# Mutating a nanobody against the molybdopterin synthase sulfur carrier subunit

The target is the molybdopterin synthase sulfur carrier subunit from Pseudomonadota.

Target sequence: MVTLLYFASLRESLACSREQVALPSGSPTVAALLEQLRSRDARWSEAFAPGKNFRIAVNQQMANATTALKTGDEIAFFPPVTGG

Starting nanobody, numbered sequentially rather than by an antibody scheme: QVQLVESGGGLAKPGGSLRLSCVATGTIFPIDFMGWYRQAPGKDRELVAEISIDGSTTYADSVKGRFTISRDDAKNAVYLQMSDLKSEDTAVYYCNIPIFIADPRFLGYRRYWGQGTRVTVSS

Here is the predicted structure of the unmutated complex.
Amino acid sequence: MVTLLYFASLRESLACSREQVALPSGSPTVAALLEQLRSRDARWSEAFAPGKNFRIAVNQQMANATTALKTGDEIAFFPPVTGG
Amino acid sequence: QVQLVESGGGLAKPGGSLRLSCVATGTIFPIDFMGWYRQAPGKDRELVAEISIDGSTTYADSVKGRFTISRDDAKNAVYLQMSDLKSEDTAVYYCNIPIFIADPRFLGYRRYWGQGTRVTVSS
Repeated sequence: MVTLLYFASLRESLACSREQVALPSGSPTVAALLEQLRSRDARWSEAFAPGKNFRIAVNQQMANATTALKTGDEIAFFPPVTGG
Repeated sequence: QVQLVESGGGLAKPGGSLRLSCVATGTIFPIDFMGWYRQAPGKDRELVAEISIDGSTTYADSVKGRFTISRDDAKNAVYLQMSDLKSEDTAVYYCNIPIFIADPRFLGYRRYWGQGTRVTVSS
């Protein structure tokens, strides 16, 4: 199980601020987790669509799609940086 | 500089009540989540309760129905009303806020912790 946090406009668009989810089997990465989230419905698929410029942190360190995940990790999703 | 100032801990008898308070200073951004964690002697720190800016709450199973979290966004404050206290609630309680800054100069994510307030429940 890992904990997911959704900040700001992501929280609003997903109507979800925090949840725990099971990781895919094996040694999954952020990419595998994103595919799982995208598969939920259109709202989730749109929010995490390839090409969207959201940011990711794993255990308070900035991360990317290749970052490995393990049980007990905290993954935070941030909206894209907005210009002024 | 973000600072968390906790208060309200102390000694209580079983069945008693305490109200914890935490005020965050030094931030100019909305605080998405505010929460309380606790650490009992010999145990890992655990989530007690968390409240998001939209009012959604999460509670540890061990405190559901006894503890209530609330927030006052005008003061950047979070509160934990603890009722029906049990000896198992004895711990140091920590205020926690995760802060995300989307400004290009400050892009980052970080959890800030208070120094803790002790709660002791004993007969």

Nothing here has been made or tested, so all structures and binding effects are predictions.

## 1. After I101K/R105H/F106Y, does the binder hold the target more or less avidly?

Result: Far more avidly, the prediction suggests. None of these CDR3 positions makes steady target contact before or after, so the effect may be indirect. Binder Ser56 gains a hydrogen bond to target Ser17, and binder Ala102 takes over from Leu107 against target Val81. This candidate replaces the start as the reference, the design each new candidate is built from and compared with.

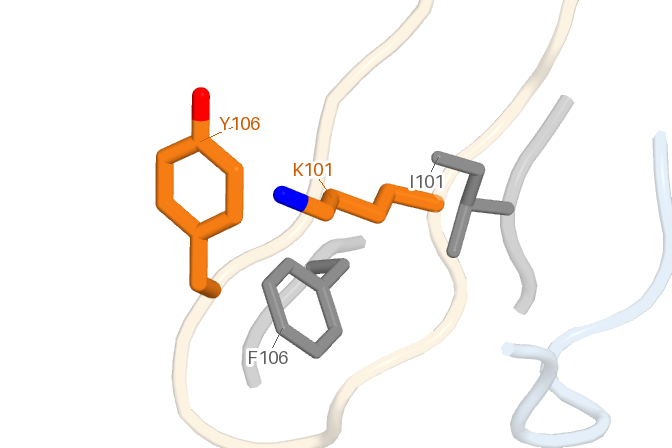
I101K and F106Y, with old side chains gray and new ones orange; target residues, blue in close-ups, are too distant to appear. Only one of the repeated predictions is pictured each time, with dashes for its possible hydrogen bonds; the text follows the consensus of the predictions, so the two can differ.

## 2. If the reference acquires I28S/A102N/L107Q, which way does binding move?

Result: Downward, as modelled. In CDR3, Asn102 still meets target Val81 but loses alanine's packing and backbone hydrogen bond with Thr82, while Gln107 swaps packing on target Arg55 for a hydrogen bond. CDR1 position 28 loses only a faint contact. Binder Phe100 also leaves target Phe7, so weakened CDR3 packing is a plausible cause.

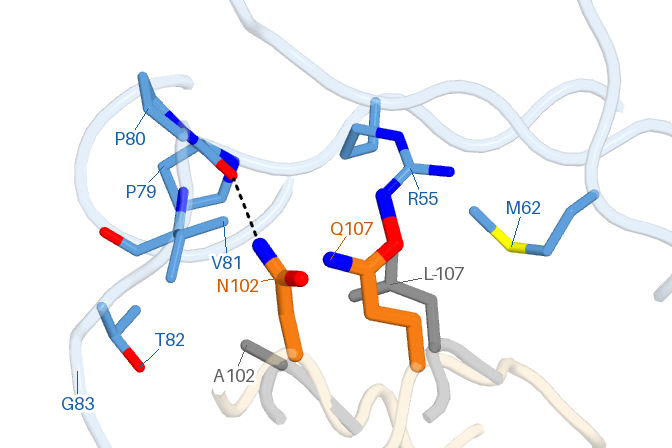
A102N and L107Q beside target Arg55, Val81 and Thr82.

## 3. Might D32E/F100V be expected to bind more poorly?

Result: Yes, poorer binding is expected. CDR1's Glu32 keeps aspartate's contacts, including the salt bridge to target Arg11. In CDR3, Val100 still reaches target Phe7 and Phe78 but loses Ala8 and Pro79, suggesting that valine is too small for this nonpolar patch.

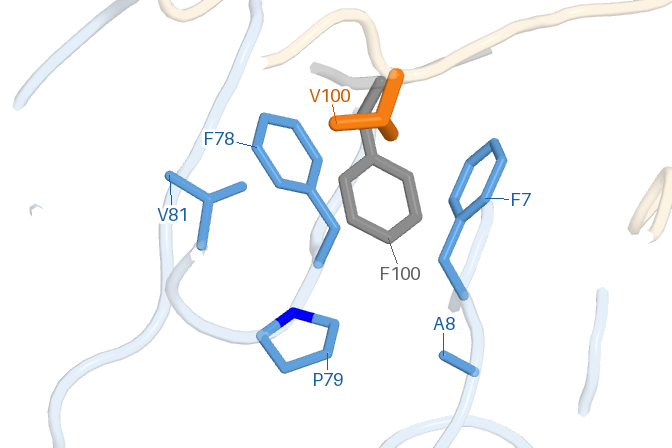
F100V among target Phe7, Ala8, Phe78 and Pro79.

## 4. Would a T58Y/A102S/R111N candidate lose its grip?

Result: Yes, its predicted grip loosens sharply, and no reliable complex emerges. In the reference, CDR2's Thr58 rests on target Arg18, Ala102 holds target Val81 and Thr82, and CDR3's Arg111 contacts target Gln60 and pairs with Glu74. Neutral asparagine cannot form that salt bridge, though all three mutations remain suspects.

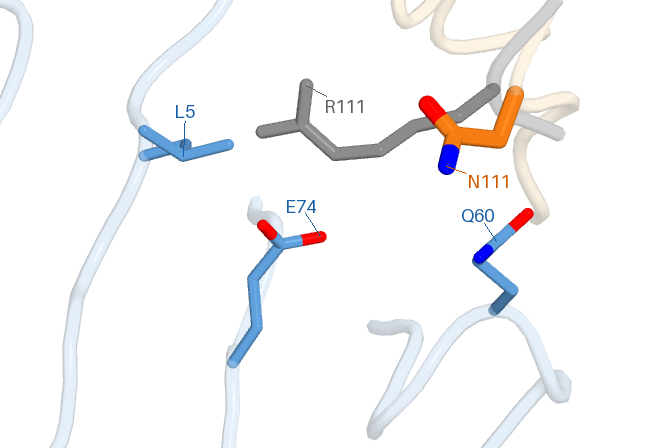
R111N laid onto the reference's pose, near target Gln60 and Glu74.

## 5. Tighter or looser binding after I28L/E50D?

Result: Much looser, by prediction. Leu28 makes no steady contact where isoleucine only grazed target Gly84. CDR2's shorter Asp50 keeps the salt bridge to target Arg18 and also packs against it, while binder Thr58 loses its contact there. These small changes do not explain so large a drop.

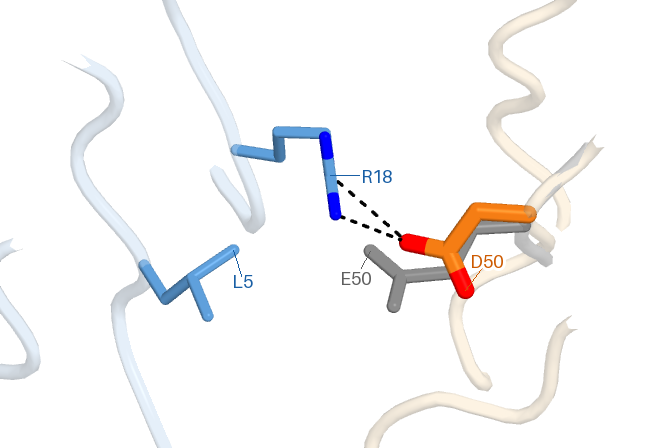
E50D beside target Leu5 and Arg18.

## 6. Does D54S/Y109T make the binder more or less avid?

Result: Far less avid in the model, with no dependable pose. CDR2's Asp54 only brushes the target, but CDR3's Tyr109 lies against target Phe7, Ala57, Gln60, Ala76 and Phe78 and hydrogen-bonds to Glu74. Threonine has a hydroxyl too, but probably lacks the reach and surface to do both jobs.

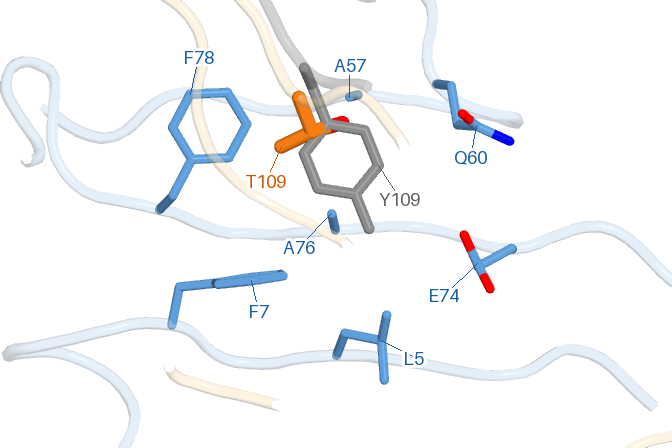
Y109T among target Phe7, Gln60, Glu74, Ala76 and Phe78.

## 7. Where does binding go if the reference takes on P98D/P104L?

Result: Steeply downward in the prediction, which cannot place the binder with confidence. Both prolines are in CDR3, where Pro98 sits against target Phe7 and Pro104 has no steady contact. Aspartate probably suits that aromatic neighbour poorly, and losing the prolines may also reshape the loop.

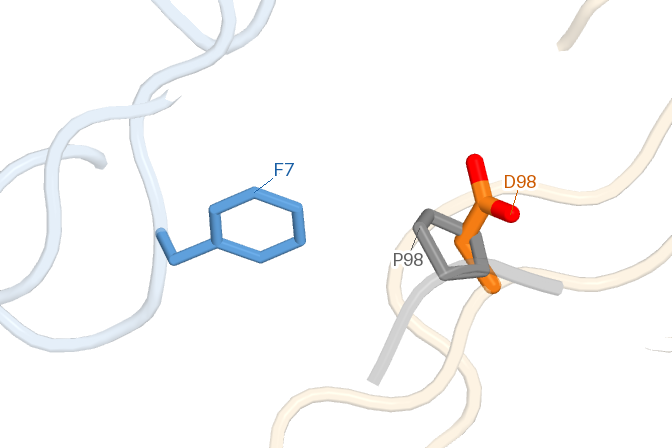
P98D next to target Phe7.

## 8. Should we expect poorer binding from F29P/D54R/F100I?

Result: Yes, far poorer binding is expected, and the pose is uncertain. Phe29 in CDR1 and Asp54 only skim the target, the latter near Arg11, which could repel a new arginine. Isoleucine at 100, like valine earlier, may cover the target's nonpolar patch less well than an aromatic ring.

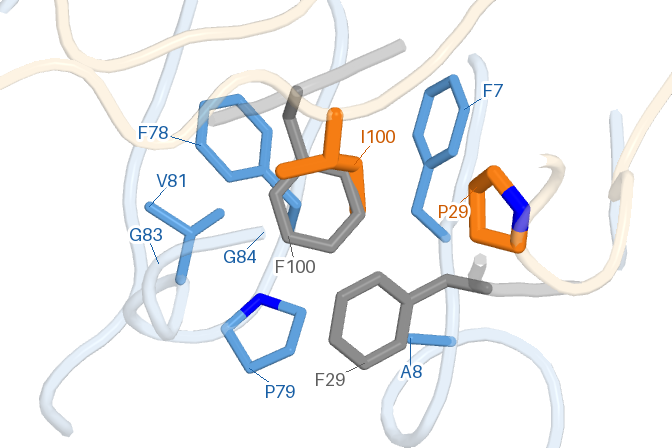
F100I and F29P with target Phe7, Phe78, Pro79 and Gly84.

## 9. If F33W/T58E were made, would the grip slip?

Result: Yes, the computed grip weakens greatly, leaving no trustworthy pose. CDR1's Phe33 fits against target Leu5, Phe7 and Ser17, where tryptophan may be too bulky. Glu58 could in principle pair with target Arg18, which threonine touches, but nothing here shows that it does.

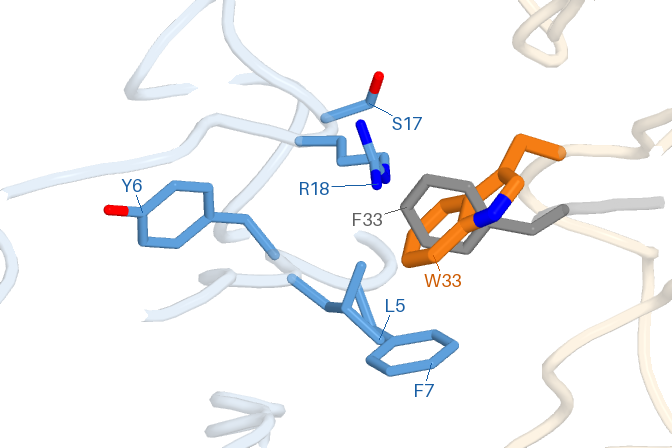
F33W beside target Leu5, Phe7, Ser17 and Arg18.

## 10. Is binding tighter or looser with P104G/L107P?

Result: Tighter, as computed. Position 104 has no steady contact either way, and Pro107 only grazes target Arg55 and Met62, whereas leucine packed against Arg55. Contacts do not explain the gain; flexible glycine and rigid proline may together favor a better CDR3 shape. This candidate becomes the reference.

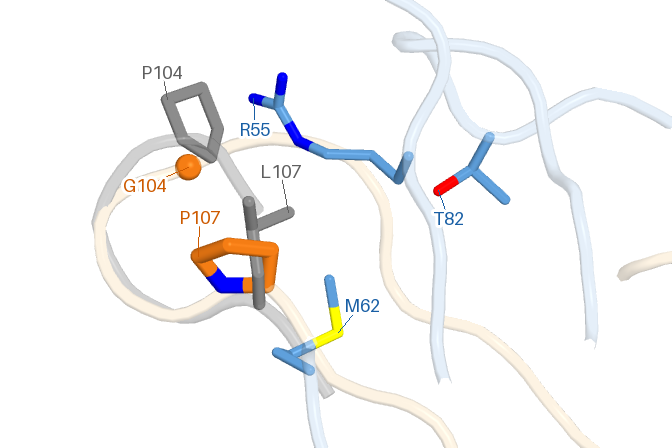
L107P and P104G near target Arg55, Met62 and Thr82.

## 11. After D54F/G108S/R110N, is the target bound more or less avidly?

Result: Far less avidly, the model suggests, and it settles on no clear pose. Asp54 now lies against target Arg11, and phenylalanine removes a complementary charge. In CDR3, Gly108 and Arg110 make only glancing contacts, though glycine may allow a backbone turn that serine resists.

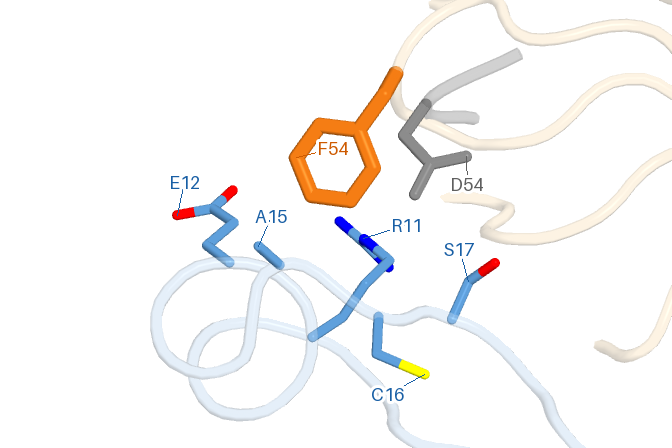
D54F near target Arg11, Glu12 and Ser17.

## 12. Suppose the reference gains A102F/Y109P/R110L: which way does binding shift?

Result: Far downward, by prediction, with no credible complex. Proline at 109 offers neither tyrosine's broad ring nor its hydroxyl for target Glu74, making it the leading suspect. Phe102 may also crowd target Val81, which alanine touches, while Arg110 has only a light contact with target Gln60 to lose.

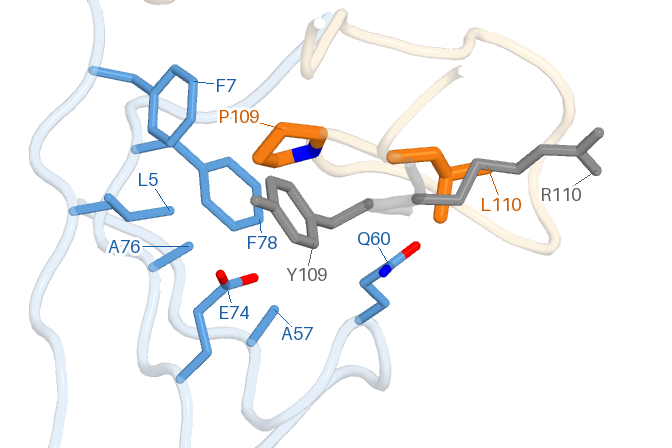
Y109P and R110L with target Phe7, Gln60, Glu74 and Phe78.

## 13. Is I28D/F29Y likely to bind more poorly?

Result: Yes, much poorer binding is expected. Position 28 makes no steady contact before or after, and Tyr29 gives up phenylalanine's contact with target Thr82. Binder Phe100 also loses target Ala8 and Thr82. The new charge at 28 may disturb CDR1 and its neighbours, but the mutations are not tested separately.

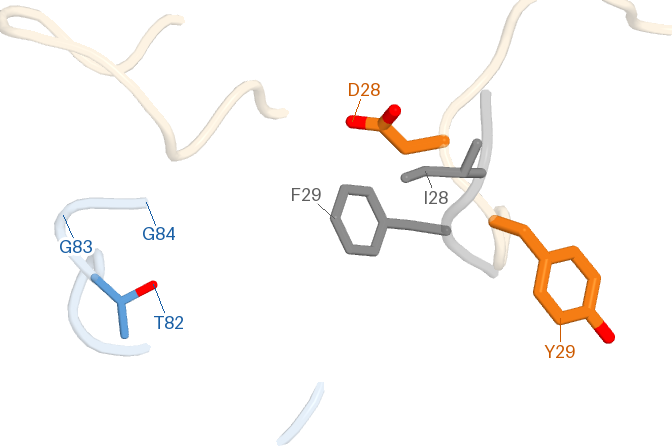
F29Y and I28D near target Thr82, Gly83 and Gly84.

## 14. Would D54G/K101H/R110W cost the binder its grip?

Result: Yes, the modelled grip loosens severely, and the binder's placement is unreliable. Gly54 has no side chain to rest against target Arg11. Lys101 and Arg110 only brush the target, so replacing them with rings may matter more through CDR3's shape or charge.

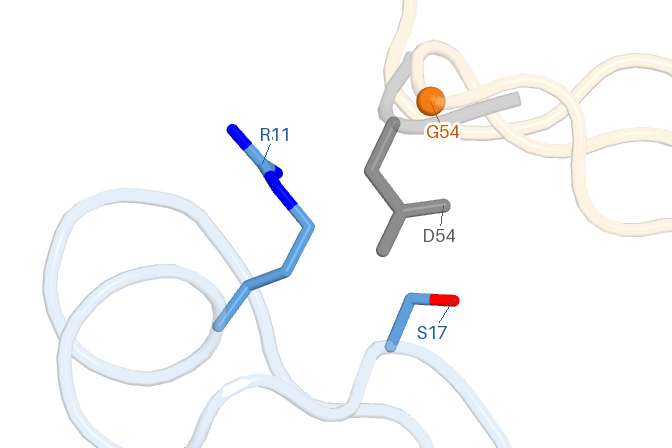
D54G beside target Arg11 and Ser17.

## 15. Tighter or looser after G108I/R111K?

Result: Much looser in the prediction, with no convincing pose. Lysine keeps the positive charge but may not match arginine's geometry against target Gln60 and Glu74. Alternatively, branched isoleucine may not fit where Gly108 skims target Met62 and Phe78.

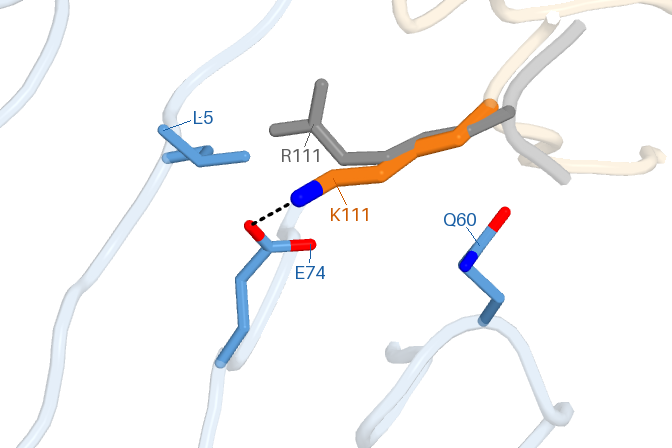
R111K near target Gln60 and Glu74.

## 16. With T58D/Y109R, is binding more or less avid?

Result: Far less avid, as computed, and the pose is doubtful. On paper, Asp58 complements target Arg18 and Arg109 complements target Glu74. But Thr58 and Tyr109 already hydrogen-bond to those partners, and arginine is probably a poor substitute for a ring on a largely nonpolar surface.

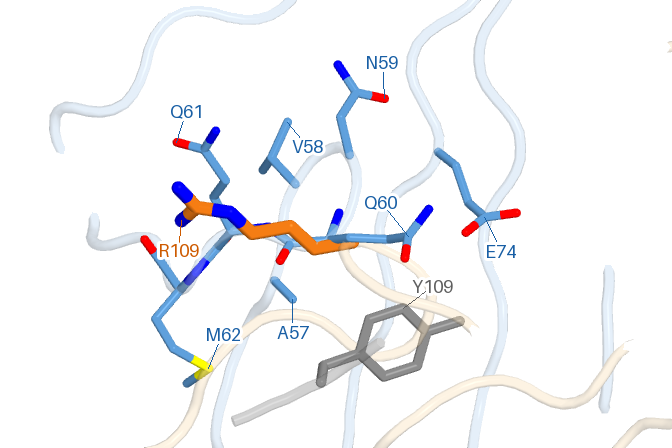
Y109R laid onto the reference's pose, near target Ala57, Gln60 and Glu74.

## 17. If the reference picks up F29Y/P98I, where does binding head?

Result: Upward, the model predicts. Tyr29 again loses target Thr82, while Ile98 keeps a nonpolar contact with target Phe7. The pose shifts: binder Phe33 and Glu50 now pack against target Arg18, and binder Phe100 trades target Thr82 for Val81. Binder Ala102 stops packing on that valine, and binder Asp32 loses its hydrogen bond to target Ala8.

Isoleucine may help reseat CDR3, though it is never tried alone. Tyr29 is evidently tolerated here, which casts more suspicion on Asp28 in candidate 13. This candidate becomes the reference.

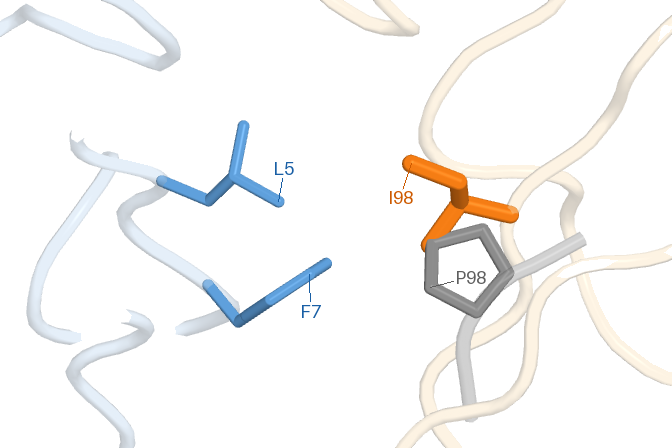
P98I beside target Leu5 and Phe7.

## 18. Might A102K/Y109K bind the target more poorly?

Result: Yes, far poorer binding is expected, without a well-defined pose. Lys109 could pair with target Glu74 but has no ring to lay against Phe7, Gln60 and Ala76. A long side chain at 102 might also upset alanine's backbone hydrogen bond with target Thr82.

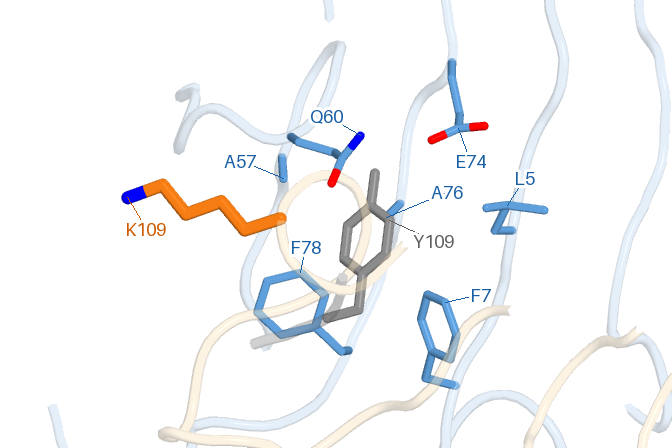
Y109K laid onto the reference's pose, among target Phe7, Gln60, Glu74 and Ala76.

## 19. Would the grip weaken with D54S/G104A/R111Q?

Result: Yes, the predicted grip loosens drastically, and no pose stands out. Gln111 removes a like charge near target Arg18 but forfeits the salt bridge to Glu74. Alanine may also strain the loop where Gly104 now shares a backbone hydrogen bond with target Gly83. Asp54 has only faint contacts to lose.

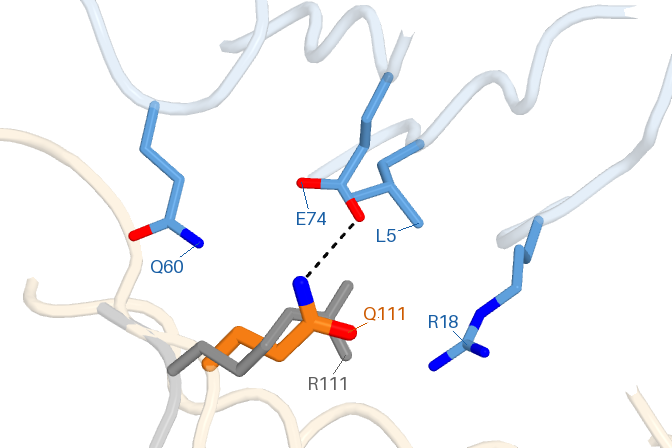
R111Q near target Arg18, Gln60 and Glu74.

## What the predictions favor

The best design is candidate 17, which carries F29Y/P98I/I101K/P104G/R105H/F106Y/L107P. It has a confidently modelled interface and is predicted to bind far better than the start.

Final sequence: QVQLVESGGGLAKPGGSLRLSCVATGTIYPIDFMGWYRQAPGKDRELVAEISIDGSTTYADSVKGRFTISRDDAKNAVYLQMSDLKSEDTAVYYCNIIIFKADGHYPGYRRYWGQGTRVTVSS

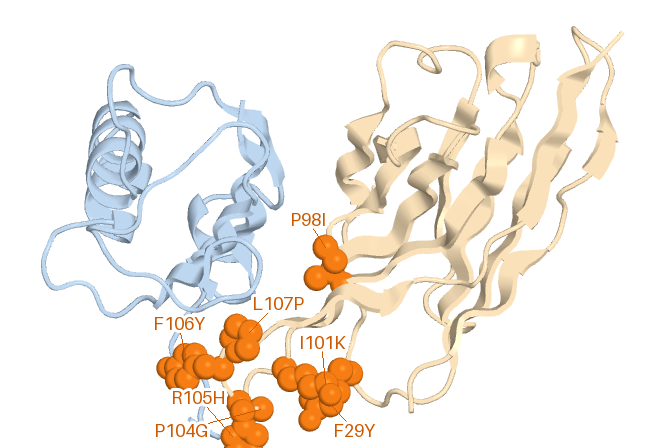
The final complex, with the target pale blue, the binder pale orange and side chains that differ from the start as orange spheres.

The predictions favor nonpolar cover around target Phe7, supplied by binder Phe33, Ile98, Phe100 and Tyr109. Aromatic rings seem best at 100 and 109, with tyrosine's hydroxyl also reaching target Glu74. Around this core they favor matched charges: binder Asp32 with target Arg11, Glu50 with target Arg18, and Arg111 with target Glu74. The small hydroxyls of binder Ser52 and Ser56 hydrogen-bond to target Ser17.

The target's C-terminal tail appears to suit small residues that bond through the backbone, as binder Ala102 and Gly104 do with target Thr82 and Gly83. Binder His105 and Tyr106, initially without steady contacts, end up holding this tail too. Tyr106 also reaches target Arg55, Met62 and Phe78, while binder Pro107 rests on target Gln60 and Met62.

On the binder, the predictions discourage shrinking Phe100, enlarging Phe33 or Ala102, putting an acid at 98, and replacing Tyr109, Arg111, Asp54, Thr58 or Gly108. Every candidate combines mutations, so each of these preferences is an inference.